Refining a minibinder against a halobacterial SWIM-type domain protein

The target is a SWIM-type domain-containing protein from Halobacteria: MPSVTPLDFAAKRDSESASWTRADPEAALIERLSWDTWLVTLPDSDDVHEVSLHRDHGALNGECKVRETGEQCPARKYRDADEPCAHLCTIRKALVFNDEADDGTTIEVFERDDVEVAAADAHIEDAMADGGVRQ

The starting design is a 73-residue minibinder: NSFRYYFHLLKKAQLHAMIKEARADPTPKNAERFKEQFSSLLREMIANGVDTSEVREIYQDALHMLKKRIAAQ

Here is the predicted structure of the unmutated complex.
Amino acid sequence: MPSVTPLDFAAKRDSESASWTRADPEAALIERLSWDTWLVTLPDSDDVHEVSLHRDHGALNGECKVRETGEQCPARKYRDADEPCAHLCTIRKALVFNDEADDGTTIEVFERDDVEVAAADAHIEDAMADGGVRQ
Amino acid sequence: NSFRYYFHLLKKAQLHAMIKEARADPTPKNAERFKEQFSSLLREMIANGVDTSEVREIYQDALHMLKKRIAAQ
């Protein structure tokens, strides 16, 4: 399978891009769907986006889709594959600060292989799926 | 391998605690303290043969946001 282009958050940060500056995990609503997926609603929009972010052999892989339609986030549709949108940048900032999703879980990015190993050996909600995160 | 995995998790948790502390009182003095703490964390990881790429990425984002908060005051 071809590899996914890693997301370049540093470029968006260093250029002070709108994607980075609009990203505000304290003001956004972040709801957890799974170990690598959240619903993100930015404070200036009613649109809900389904955002995924995980590592695959160290590379940060992610997607952002409009929840209602399933279509790719407009901010990514006409950009290079390595350019995160504000929704992805919101999750990136949240993980740096160990912010919590709506269910109290810490927002964290996991290596996909580690989660798959944990699922094979134990239930996905065990310590490996938590990534050692406690509240 | 198991040791390196859990050591990395421990150091990442330590980094996040350092970030929380710096975020709570964003001053130039505390930014310098944060940098010194991170240097020490890196030396420990290197001494134990543990990959540092993820903690370096988190650190750079955290430092950038800390500097922005300091400048906004």

The target site has a nonpolar patch formed by W20, V96 and F97. Around it lie basic side chains, including R13, R55 and R92, and acidic ones, including E16, E26, D99 and D114. The binder faces this surface with its first and third helices. Each round makes its swaps on the best design so far. All structures and binding effects here come from computation rather than measurement.

Round 1. Relative to the starting design, E54K+Q60A is predicted to weaken the association greatly. In helix 3, E54 forms a salt bridge with target R55, while Q60 only grazes target R13. The variant has no reliable placement on the target. A lysine facing arginine probably turns attraction into repulsion, though the swaps are not tested separately. Neither is kept.

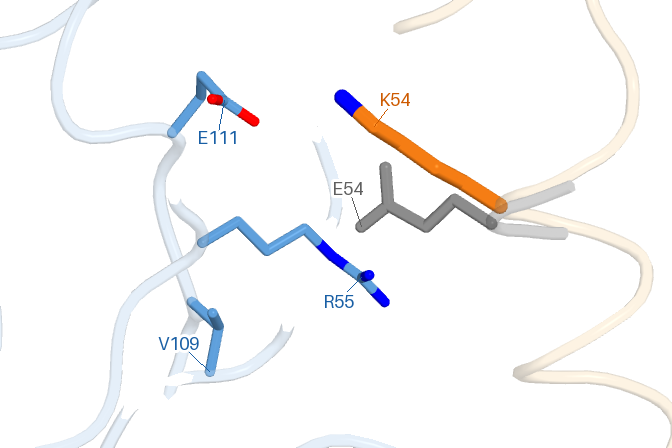
E54K near target R55, V109 and E111, with the old side chain gray, the new one orange and target residues blue. Throughout, dashed lines are the polar contacts of just the one model drawn; the text counts only contacts that most of the models share.

Round 2. The predicted effect of L42V+Q60E on binding is positive. Position 42, in helix 2, makes no lasting target contact with either side chain, and E60 brushes target R13 just as glutamine does. A negative charge near arginine may help, but the contacts do not explain the gain. Both swaps are carried forward.

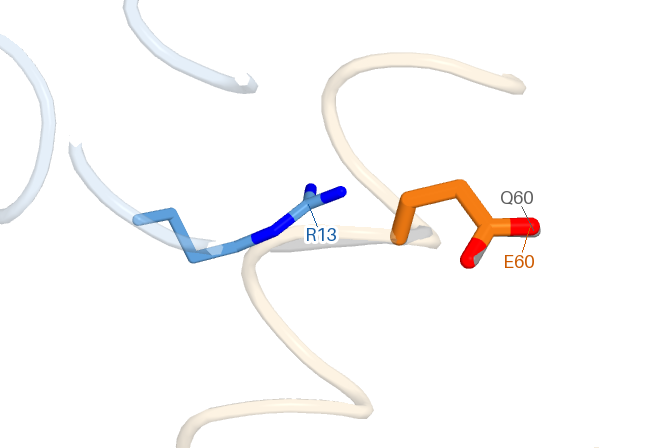
Q60E beside target R13.

Round 3. With H64E applied, binding is expected to be sharply reduced. H64, in helix 3, rests against target R13 and hydrogen-bonds to target E16. With glutamate, no convincing complex emerges, perhaps because the new acid repels E16 and lacks the ring that lies against R13. Histidine stays.

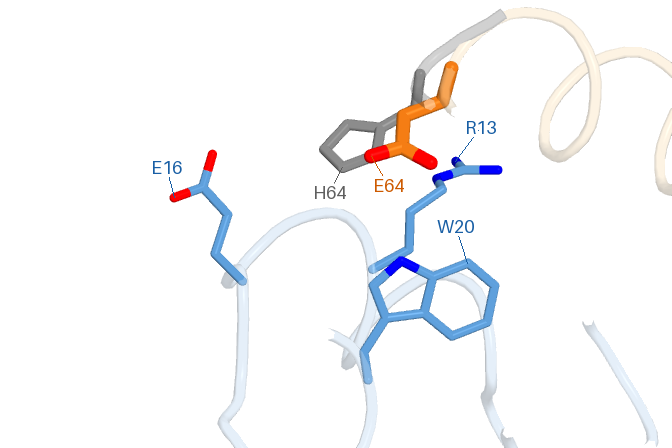
H64E among target R13, E16 and W20.

Round 4. Compared with the best design so far, D61Q greatly weakens the modelled association. D61, in helix 3, forms salt bridges with target R13 and R92 while touching target W20 and V96. Glutamine leaves the binding geometry uncertain. Longer and uncharged, it probably cannot hold both arginines as aspartate does. The swap is dropped.

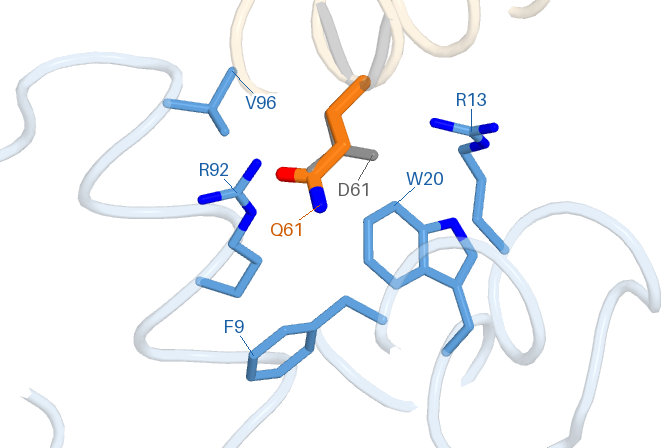
D61Q laid onto the earlier design's pose, near target R13, W20, R92 and V96.

Round 5. The computed effect of H16R+E57I on binding is strongly negative. H16, in helix 1, lies against target V96 and N98 and hydrogen-bonds to the V96 backbone. E57, in helix 3, has a salt bridge with target R55 and a backbone hydrogen bond with target R92. The variant cannot be placed reliably and is discarded. Arginine may be too long for histidine's niche, and isoleucine cannot form a salt bridge, so either could be responsible.

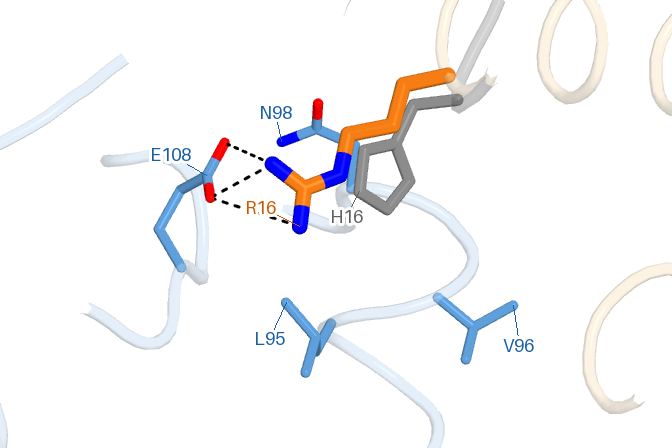
H16R near target L95, V96, N98 and E108.

Round 6. With I58M applied, predicted binding is reduced. I58, in helix 3, sits against target V96, whereas methionine only skims V96 and R92. The binder's M65 also loses contact with target W20. A compact, branched side chain seems to fit better than a long, flexible one, and isoleucine stays.

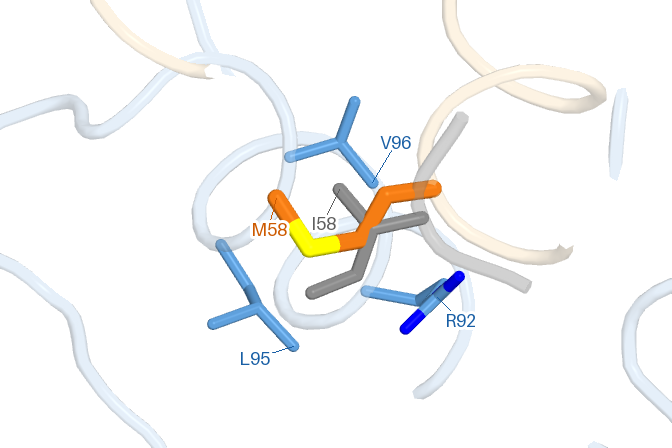
I58M beside target R92, L95 and V96.

Round 7. Against the best design so far, D61L is predicted to weaken the association severely. Leucine cannot reproduce the salt bridges to target R13 and R92, and no dependable complex results. Despite the nonpolar target residues W20 and V96 nearby, a hydrophobic side chain apparently cannot stand in for the acid. Aspartate is retained.

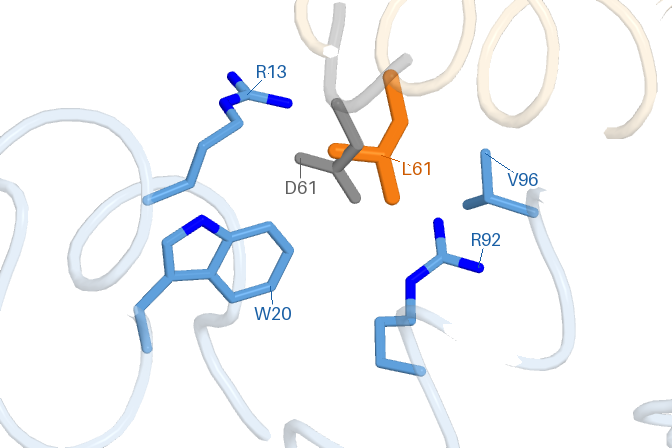
D61L among target R13, W20, R92 and V96.

Round 8. The modelled effect of E60Q+D61L on binding is strongly negative. E60 has only a glancing contact with target R13, while D61 pairs with both R13 and R92. The variant's placement is unresolved, and it is dropped. Since D61L alone already brings a large loss, this says little about position 60.

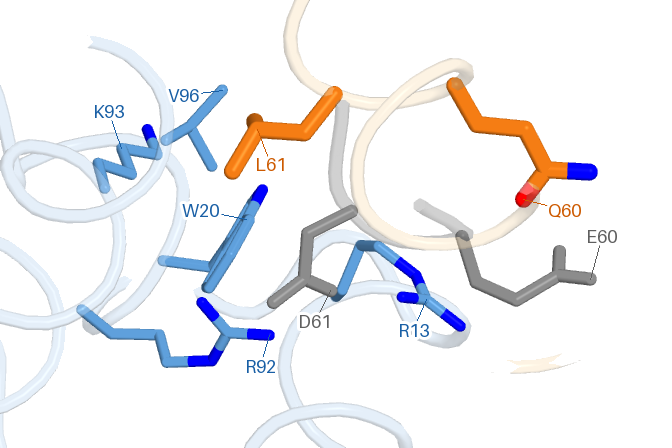
E60Q+D61L near target R13, W20, R92, K93 and V96.

Round 9. With Y5M+D61N applied, binding is expected to fall steeply. Y5, in helix 1, leans on target D114, and D61 bridges the two target arginines. The variant gives no trustworthy arrangement and is set aside. Asparagine is about aspartate's size but neutral, which suggests that the charge matters, although Y5M may share the blame.

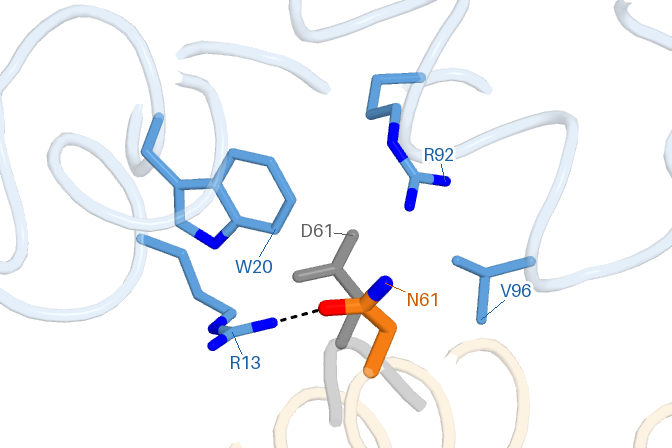
D61N among target R13, W20, R92 and V96.

Round 10. Relative to the best design so far, Y5R+S53K strengthens the predicted association. Where tyrosine simply touches target D114, arginine forms a salt bridge. Position 53, in helix 3, has no persistent target contact before or after. The new charge pair is the likelier cause, though it is not tested alone. Both swaps are kept.

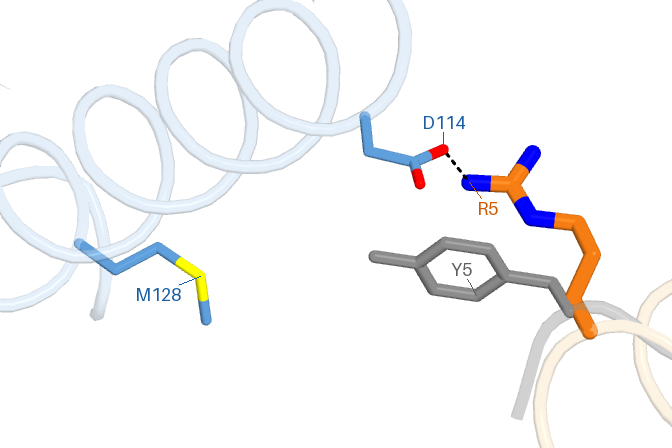
Y5R near target D114 and M128.

Round 11. The computed effect of R23Y on binding is positive. R23, in helix 1, forms salt bridges with target E26 and D99 and touches target F97. Tyrosine gives up both bridges but stays against F97, and the binder's R5 gains packing against target D114. An aromatic partner for F97 may be worth more than charge pairs that compete with water. The swap is carried forward.

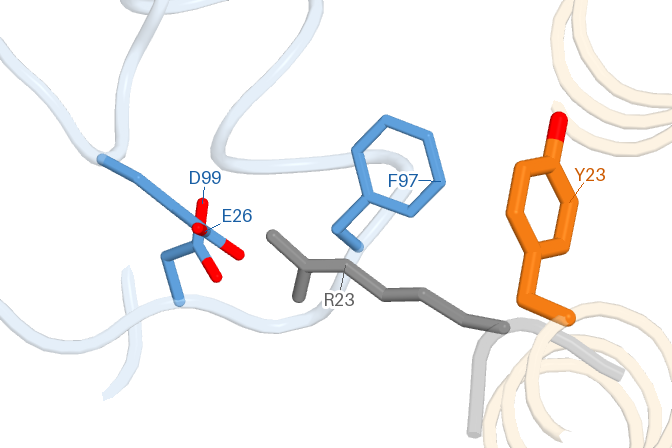
R23Y beside target E26, F97 and D99.

Round 12. With A62I+K68L applied, modelled binding is greatly reduced. In helix 3, A62 hardly reaches target V96, while isoleucine presses on both V96 and F97. However, leucine trades K68's salt bridge with target E16 for a faint touch, and the binder's H16 loses its hydrogen bond and packing with target V96. The added bulk may displace H16, or the lost charge may matter more. Neither swap is kept.

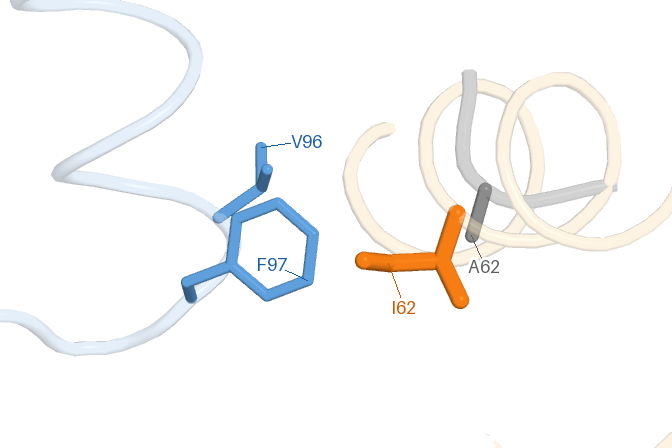
A62I beside target V96 and F97.

Round 13. Compared with the best design so far, R4K+F7M leaves the predicted association about the same. Neither of these helix 1 positions holds a steady contact with the target, before or after, which probably explains the tolerance. The binder's R5 loses its packing against target D114 without evident cost. The pair is not adopted.

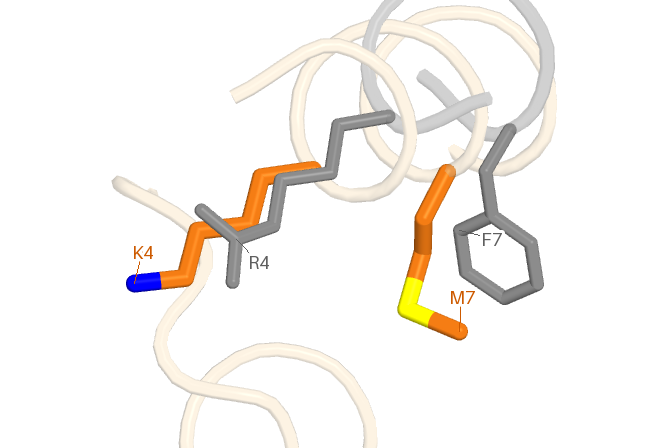
R4K+F7M, with no target residue close enough to draw.

Round 14. The expected effect of Y23S+K53A on binding is strongly negative. Y23 rests on target F97, and K53 now sits near the like charge of target R55. The variant has no well-defined complex and is dropped. Alanine should ease any repulsion, so losing the aromatic ring is the more plausible cause, though the pair cannot prove it.

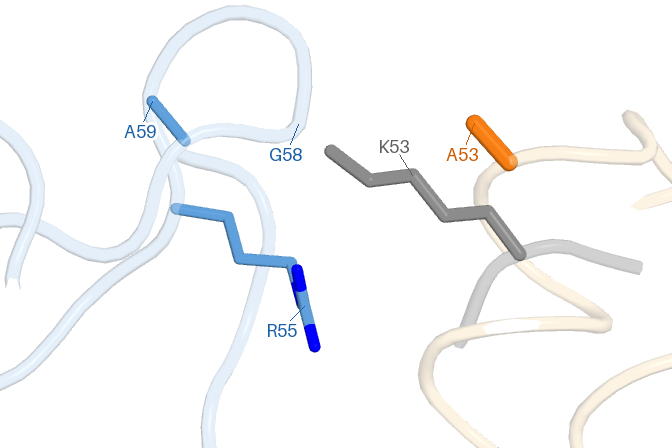
K53A laid onto the earlier design's pose, near target R55, G58 and A59.

Round 15. With R5Y+M65Y applied, computed binding is much reduced. R5 touches target D114, while M65, in helix 3, nestles among target W20, K93, V96 and F97. The variant cannot be positioned with confidence and is discarded. Earlier designs accommodate Y5, so suspicion falls mainly on position 65, where a rigid ring may not fit the space that flexible methionine fills.

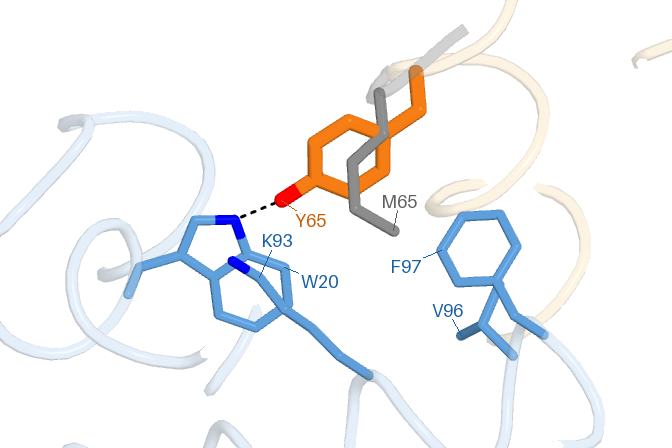
M65Y among target W20, K93, V96 and F97.

Round 16. Against the best design so far, E57S+D61E is predicted to weaken the association greatly. E57 pairs with target R55, and D61 with target R13 and R92, but the variant's contacts cannot be assigned reliably. Serine removes one charge, while glutamate keeps the other on a longer side chain that may misplace it. Either could account for the loss, and neither is kept.

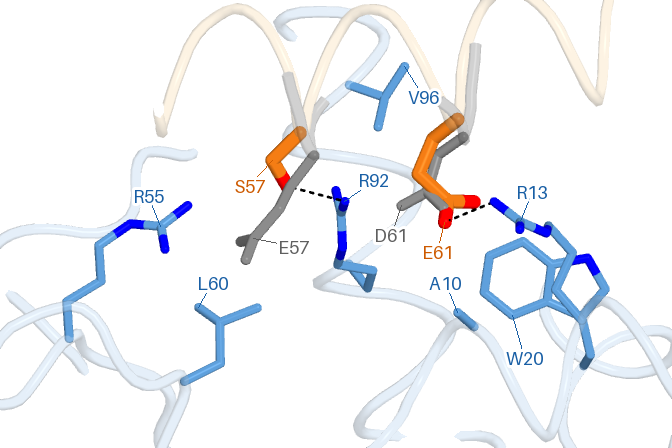
E57S+D61E near target R13, W20, R55, R92 and V96.

The best design overall carries Y5R+R23Y+L42V+S53K+Q60E. Its interface is modelled with confidence, and it is predicted to bind far better than the starting design.

Its sequence is: NSFRRYFHLLKKAQLHAMIKEAYADPTPKNAERFKEQFSSLVREMIANGVDTKEVREIYEDALHMLKKRIAAQ

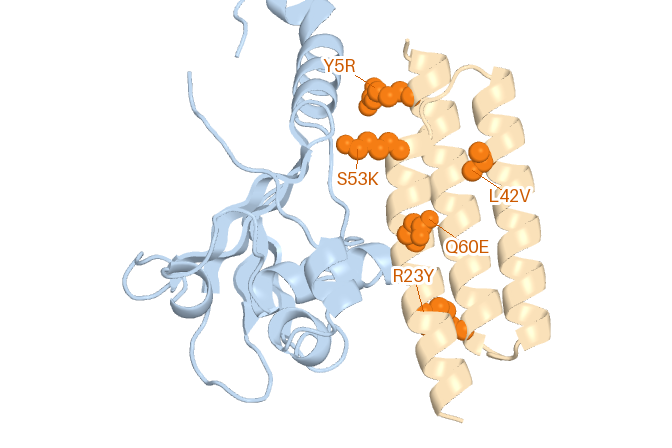
The whole final complex, with the target pale blue, the binder pale orange and the side chains that differ from the start as orange spheres.

The predictions favor a binder that covers the target's nonpolar patch with closely fitting side chains and matches many of the surrounding charges. On helix 3, the clearest preference is for aspartate at 61, pairing with target R13 and R92. Branched I58 and flexible M65 supply nonpolar packing, H64 lies against target R13, acidic E54 and E57 face target R55, and basic K68 meets target E16. The evidence for positions 54, 57, 65 and 68 comes only from paired swaps.

On helix 1, the favored design has H16 hydrogen-bonded to the backbone of target V96, with nonpolar I19 and aromatic Y23 against target F97. Basic R5 and K12 meet target D114 and E108, respectively. The predictions argue against replacing the binder's D61, putting an acid at 64 or lengthening the side chain at 58. More tentatively, they discourage a positive charge at 54, a small residue at 23, extra bulk at 16, 62 or 65, and removing the charge at 57 or 68.